Biochemist: The target is a DUF4158 domain-containing protein from Actinomycetes, possibly just one domain of it: MSEKMFSEEQLEQLRSFPEISADELIRYFTPTSADVAFVDPGRGRRSVDQLGMLVQLCTLPWLGFVPDDVASAPPAAVARVAERLGVSPAALSLYGHRAQTRSDHLGQVAKYLEWQTAPAGSRAGTVPAGSGDGA

The starting binder is a nanobody, numbered sequentially rather than by an antibody scheme: QVQLQESGGGLVQPGGSLRLSCAASGFGFSNFAMSWVRQAPGEGREWVSTIINIDGPKYYADSVKGRFTIARDNVKNTLYLLMDSLKSDDTAVYYCARFYRPSVGYDYWGQGTQVTVSS

The predicted pose of the binder on its target:
């Protein structure tokens, strides 16, 4: 199992989300139709979990990791994601009470993003369902 | 499956230079912060450097600032550590590792490459 190896100062800064610039907001918090379908695969996932997962999905390419306090995500970023899902951004405050849930969701997000970033000409990680290009 | 493989280590004199490489496969390399961590004989693991993404922040331990440079090539899925002005204290096995999040730390590690700085 991996150990935390950043300096103590850097680890403390990474526990919560940094401020987000307008360019970063648009670049990273603009989920595609495929992203939305991924977090809501069949009407069984709760709105809180859809929102939390989509925040994590957008965050991973932005920061290269997801801060432990998912609920501290920048309000503007949460608002964009929540609007795309049709859910209240306030629901995020209910997300992430259980560390296992956050870890399970991030694992699923990481696997999904692996499929999206597969090299051109490779079929490994191809998203099923013939969806249009989201990226 | 995630795989990380380091290379480029070796024996070098004090003041010398080396470039380490870490070939990554089995995951979306560009989506993850990547780190170098080292372990000297009989010591615990010591964080060396982290790069968030190609345009993002780079972080260095105080012991290596100004001497080491971390870089990544997201097309070749390769992480680099350019080490200059090497000292005997830099002797260690150097590992490349994928950062996951602060409370978990690193979830995948390479096998390591030995760097030996001999006076």
């Amino acid at each position: 199992m991996s150990e935390k190896m950043f300096s103590e100062e850097q680890l403390e800064q990474l526990r919560s989300f940094p401020e987000i610039s307008a360019d970063e907001l648009i670049r990273y918090f603009t989920p595609t139709s495929a992203d939305v379908a991924f977090v809501d695969p069949g009407r069984g996932r709760r709105s809180v979990d859809q929102l939390g997962m989509l925040v994590q999905l957008c965050t991973l390419p932005w920061l290269g990791f997801v801060p432990d306090d998912v609920a501290s995500a920048p309000p503007a970023a949460v608002a964009r994601v929540a609007e795309r899902l049709g859910v209240s951004p306030a629901a995020l405050s209910l997300y992430g009470h259980r560390a296992q849930t956050r870890s399970d969701h991030l694992g699923q997000v990481a696997k999904y993003l692996e499929w999206q970033t597969a090299p051109a000409g490779s079929r490994a990680g191809t998203v099923p369902a013939g969806s249009g290009d989201g990226a | 499956q995630v795989q990380l493989q380091e290379s480029g280590g070796g024996l070098v004199q004090p003041g010398g230079s080396l470039r380490l490489s870490c070939a990554a496969s089995g995951f979306g390399f560009s989506n993850f912060a990547m780190s170098w961590v080292r372990q000297a004989p009989g010591e615990g693991r010591e964080w060396v450097s982290t790069i968030i993404n190609i345009d993002g922040p780079k972080y260095y331990a105080d012991s290596v600032k100004g001497r080491f440079t971390i870089a990544r090539d997201n097309v070749k899925n390769t992480l680099y550590l350019l080490m200059d002005s090497l000292k005997s204290d830099d002797t260690a096995v150097y590992y490349c590792a994928r950062f996951y999040r602060p409370s978990v730390g690193y979830d995948y590690w390479g096998q390591g490459t030995q760097v030996t700085v001999s006076s």

Where does it sit?

Structural biologist: Every structure and effect here is predicted, and nothing rests on binding measurements. The binder's F99, in CDR3, lies against the target's hydrophobic F6, L14 and F65. CDR1 and CDR2 meet target residues L60 to F65, while framework W47 covers target M5, F6 and Q10.

Biochemist: What does the mutant Y59->D + G105->F do?

Structural biologist: It is predicted to bind worse than the start. Originally, Y59 rests on target Q10 and G105 has no steady partner. The mutant cannot be placed reliably, so the cause is unclear.

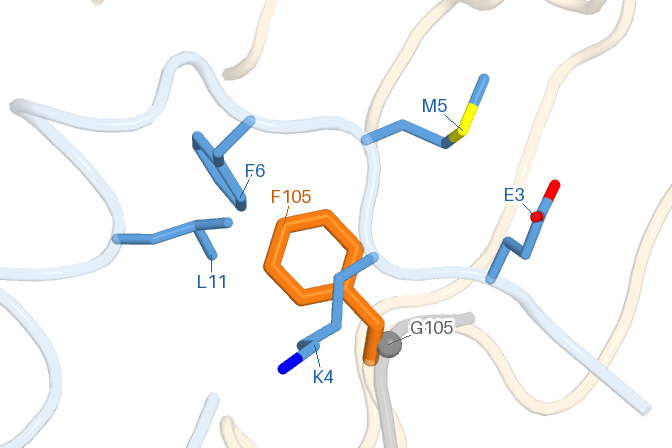
G105->F laid onto the earlier pose near target M5, F6 and L11, with the old side chain gray, the new one orange and target residues blue. Here and below, any dashes link polar atoms that lie close in one sampled model; the description keeps to bonds found in a majority of the models.

Biochemist: And N31->G + Y100->D + Y106->A?

Structural biologist: These are predicted to diminish binding relative to the start. There, N31 only grazes the target, while Y100 and Y106 lean on target L106 and M5. No dependable pose emerges, but removing two rings plausibly costs hydrophobic contact.

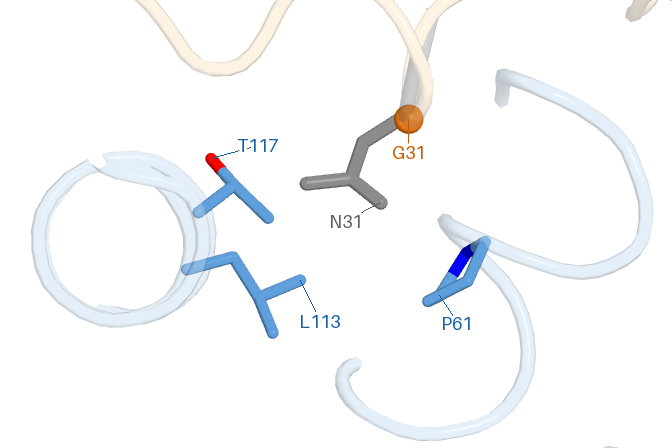
N31->G laid onto the earlier pose near target P61, L113 and T117.

Biochemist: What about F99->L + R101->Y?

Structural biologist: The pair is predicted to destabilize the complex, so the start stays. It replaces F99's ring on the hydrophobic patch and an arginine that hydrogen-bonds to target S103. The new pose is too uncertain to blame either.

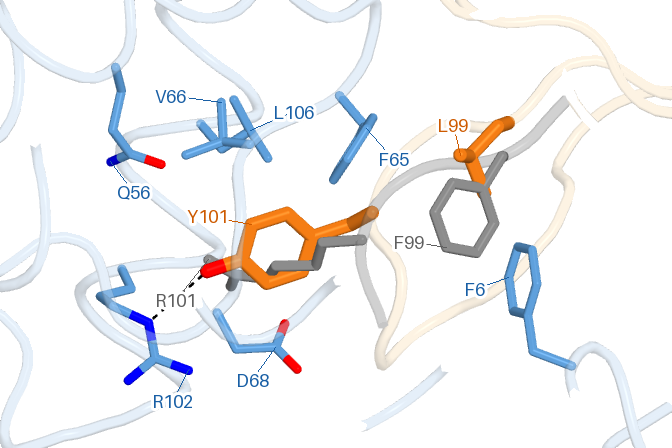
F99->L + R101->Y with target F6, F65, R102 and L106.

Biochemist: How does Y108->N fare?

Structural biologist: It is predicted to bind better and becomes the running best. Neither side chain at this CDR3 position steadily touches the target, so the effect seems indirect. Elsewhere, binder R98 gains a salt bridge to target E114, and binder R101 loses its close like-charge approach to target R102.

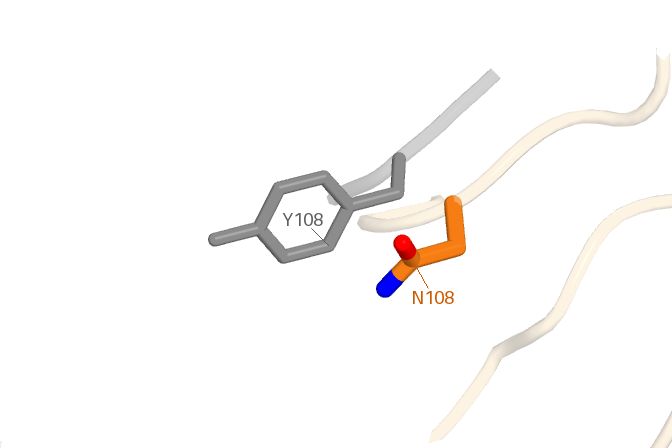
Y108->N, with no target residue close enough to draw.

Biochemist: Suppose we add G28->N + P57->R + Y59->H.

Structural biologist: Together they are predicted to boost binding, and all are kept. N28 brushes target L113 and E114, giving up glycine's backbone hydrogen bond to target T117. R57 newly skims target P18, and H59 keeps tyrosine's contacts with target Q10 and Q13. The benefit may lie in binder N53's new hydrogen bonds to the target backbone at P61 and L63.

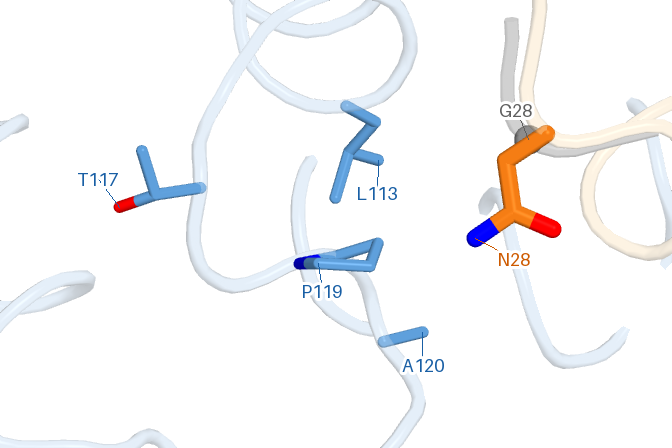
G28->N with target L113 and T117.

Biochemist: What happens with S35->F + S103->K?

Structural biologist: That mutant is predicted to bind far worse than the running best. Binder S35 has no steady target contact, whereas binder S103 hydrogen-bonds to target D68. Lysine might seem suited to that acid, but without a trustworthy pose its effect cannot be separated from the bulk added at 35.

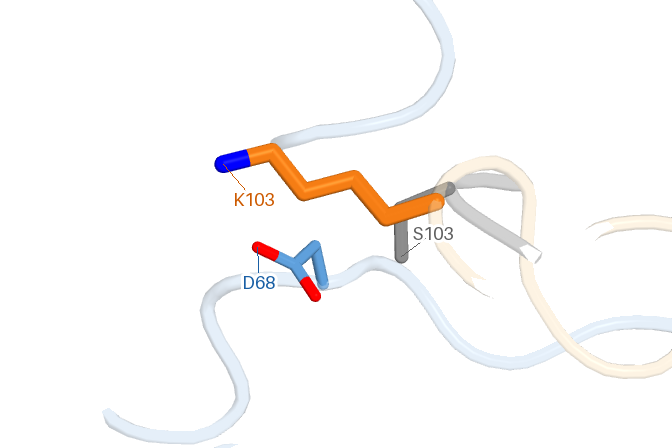
S103->K beside target D68.

Biochemist: And H59->Y + S103->E?

Structural biologist: This pair is predicted to stabilize the complex and carries forward. In CDR2, the restored tyrosine lies against target Q13 and L14, replacing histidine's Q10 contact and Q13 hydrogen bond. E103 trades serine's hydrogen bond for packing against target D68, despite their like charges. The contacts don't clearly explain the gain.

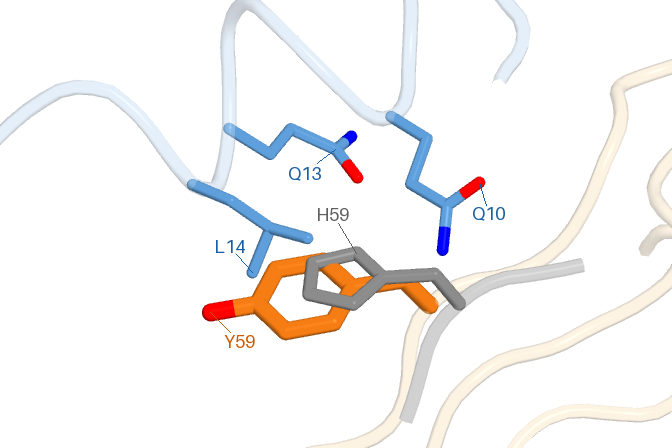
H59->Y with target Q10, Q13 and L14.

Biochemist: What of R57->K + P102->A + Y106->F?

Structural biologist: They are predicted to diminish binding sharply and are dropped. K57 loses a faint touch on target P18. In CDR3, alanine gives up proline's packing against target L14 and F65, and phenylalanine, lacking the hydroxyl, loses a hydrogen bond to target M5's backbone. Either CDR3 loss could matter.

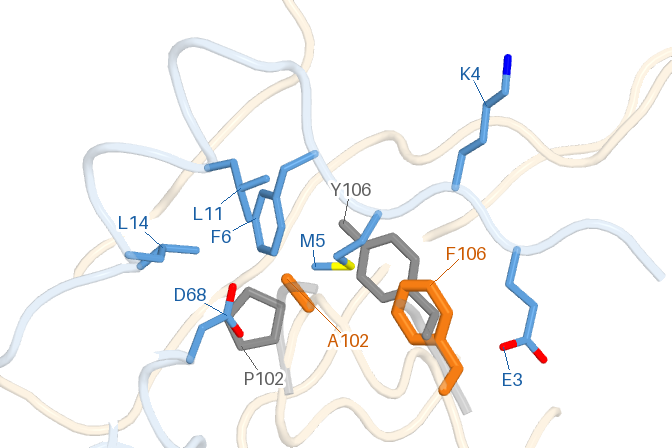
P102->A + Y106->F with target M5, F6, L14 and D68.

Biochemist: How about Y59->H + R101->W?

Structural biologist: It is predicted to bind much worse than the running best. H59 hydrogen-bonds to target Q13 but leaves L14. Tryptophan abandons arginine's hydrogen bonds to target Q56 and R102, settling against target L11, F65 and D68. The new packing apparently fails to cover the losses.

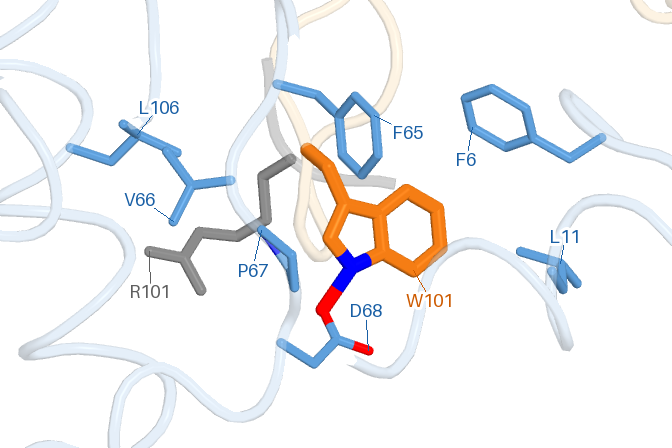
R101->W with target L11, F65 and D68.

Biochemist: And F32->W + Y59->V?

Structural biologist: These are predicted to destabilize the complex, so neither stays. In CDR1, W32 retains target L60 and A110 but loses E114. Valine, perhaps too short, holds neither of tyrosine's partners, target Q13 and L14.

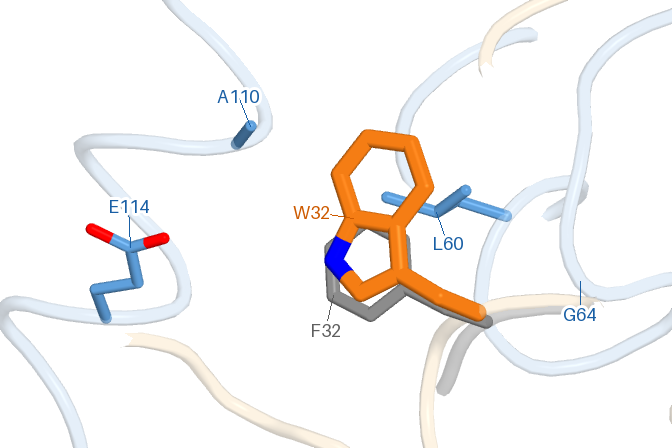
F32->W with target L60, A110 and E114.

Biochemist: What does Y59->A + V104->I give?

Structural biologist: A mutant predicted to bind worse than the running best. I104 sits more firmly on target S103 than valine does, but A59 merely grazes target Q10. Losing the ring probably outweighs that gain.

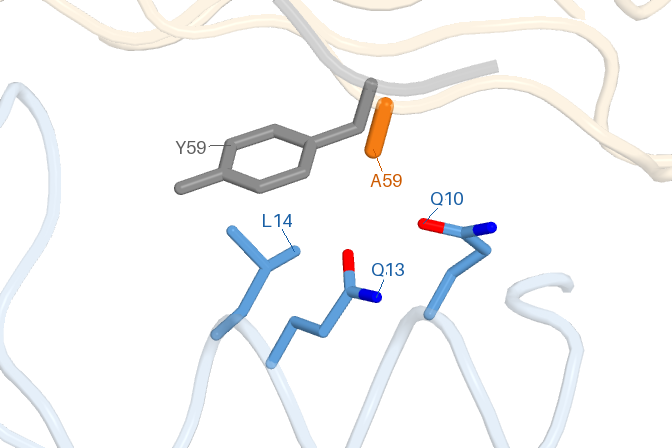
Y59->A with target Q10, Q13 and L14.

Biochemist: What about Y100->L + R101->S?

Structural biologist: This is predicted to boost binding, making it the running best. L100 keeps tyrosine's backbone hydrogen bond to target V66 and its packing with target L106 and A110, though not L60. S101 touches only lightly, shedding arginine's hydrogen bonds along with its positive charge beside target R102. Relieved repulsion may help, but the pose also shifts, and neither mutation is tested alone.

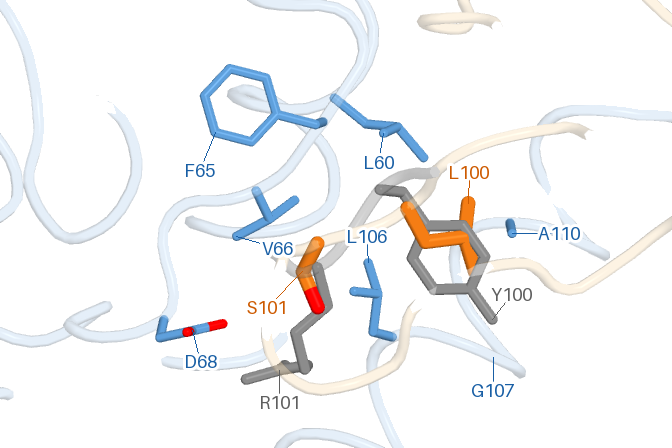
Y100->L + R101->S with target V66, L106 and A110.

Biochemist: From there, Y59->A + D107->G?

Structural biologist: The pair is predicted to destabilize the complex greatly and is set aside. G107 removes an acid near target E114, which sounds helpful, but A59 loses tyrosine's hold on target Q10 and L14. The pose moves, and binder V2 and F27 come off target E114. Glycine might also loosen CDR3.

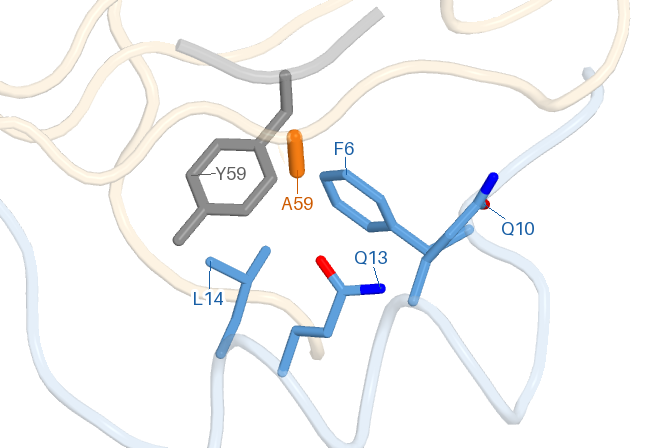
Y59->A with target F6, Q10, Q13 and L14.

Biochemist: And F32->Y + N53->H?

Structural biologist: That mutant is predicted to bind far worse than the running best. Y32 keeps target L60 but loses A110, perhaps because a hydroxyl suits that nonpolar spot poorly. H53 exchanges asparagine's backbone hydrogen bond with target L63 for a bond to the backbone of target W62. Nearby, binder I54 leaves target P18.

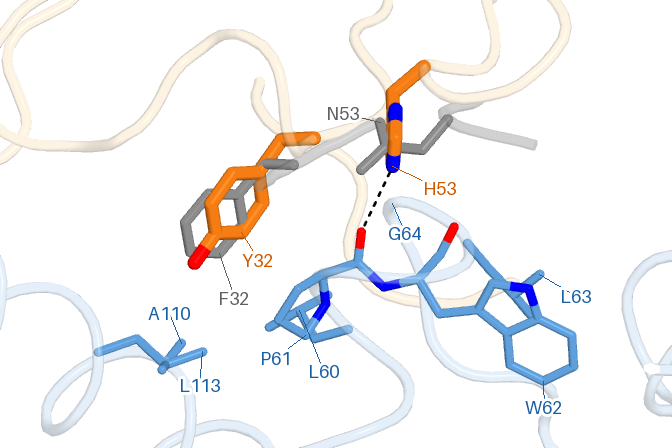
F32->Y + N53->H with target L60, W62, L63 and A110.

Biochemist: How does Y59->V + L100->M fare?

Structural biologist: It is predicted to diminish binding and is not kept. V59 only brushes target Q13 and L14, where tyrosine rests on Q10 and L14. M100 preserves leucine's contacts with target V66 and L106 but loses A110, so thinner packing at both positions may be responsible.

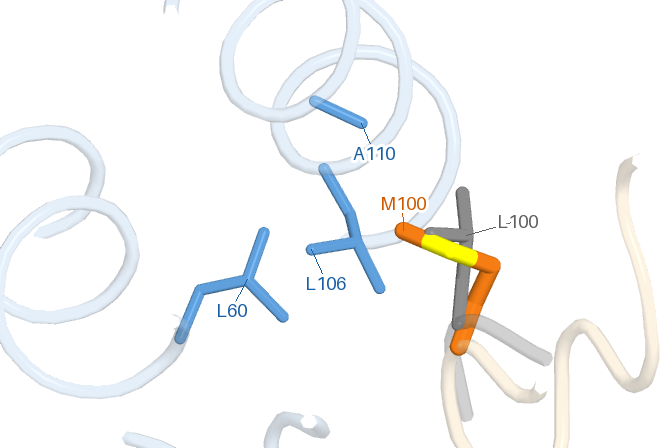
L100->M with target L60, L106 and A110.

Biochemist: Which design comes out best overall?

Structural biologist: The one carrying G28->N + P57->R + Y100->L + R101->S + S103->E + Y108->N, predicted to bind far better than the start: QVQLQESGGGLVQPGGSLRLSCAASGFNFSNFAMSWVRQAPGEGREWVSTIINIDGRKYYADSVKGRFTIARDNVKNTLYLLMDSLKSDDTAVYYCARFLSPEVGYDNWGQGTQVTVSS

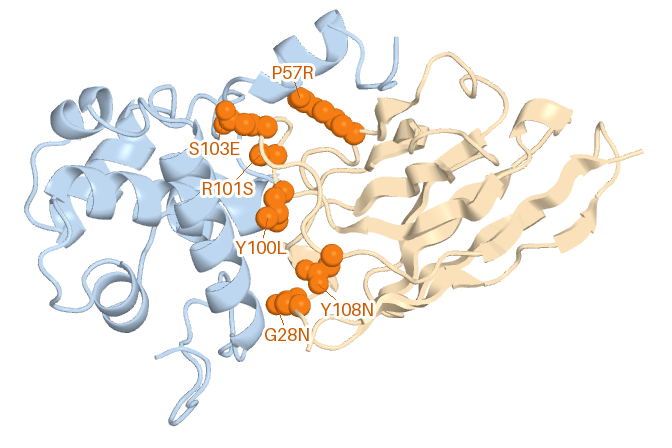
The final complex, with the target pale blue, the binder pale orange and side chains that differ from the start as orange spheres.

Biochemist: So what does this target want from a binder?

Structural biologist: The predictions favor hydrophobic packing edged with hydrogen bonds to the target's backbone. Binder W47, F99 and P102 cover the target's F6, L14 and F65 patch, while binder F32 and L100 cover target L60, L106 and A110. Binder A33, N53 and L100 bond to the target backbone between P61 and V66. Binder R98 and E103 form salt bridges with target E114 and R102, respectively.

They also favor a ring at binder position 59, tyrosine in the best design, with a small polar residue at 101 and asparagine at 108. They argue against short side chains at 59, aromatics at 101, enlarging F32 or trimming P102. Only Y108->N is tested alone, so the other preferences are inferences from combined mutations.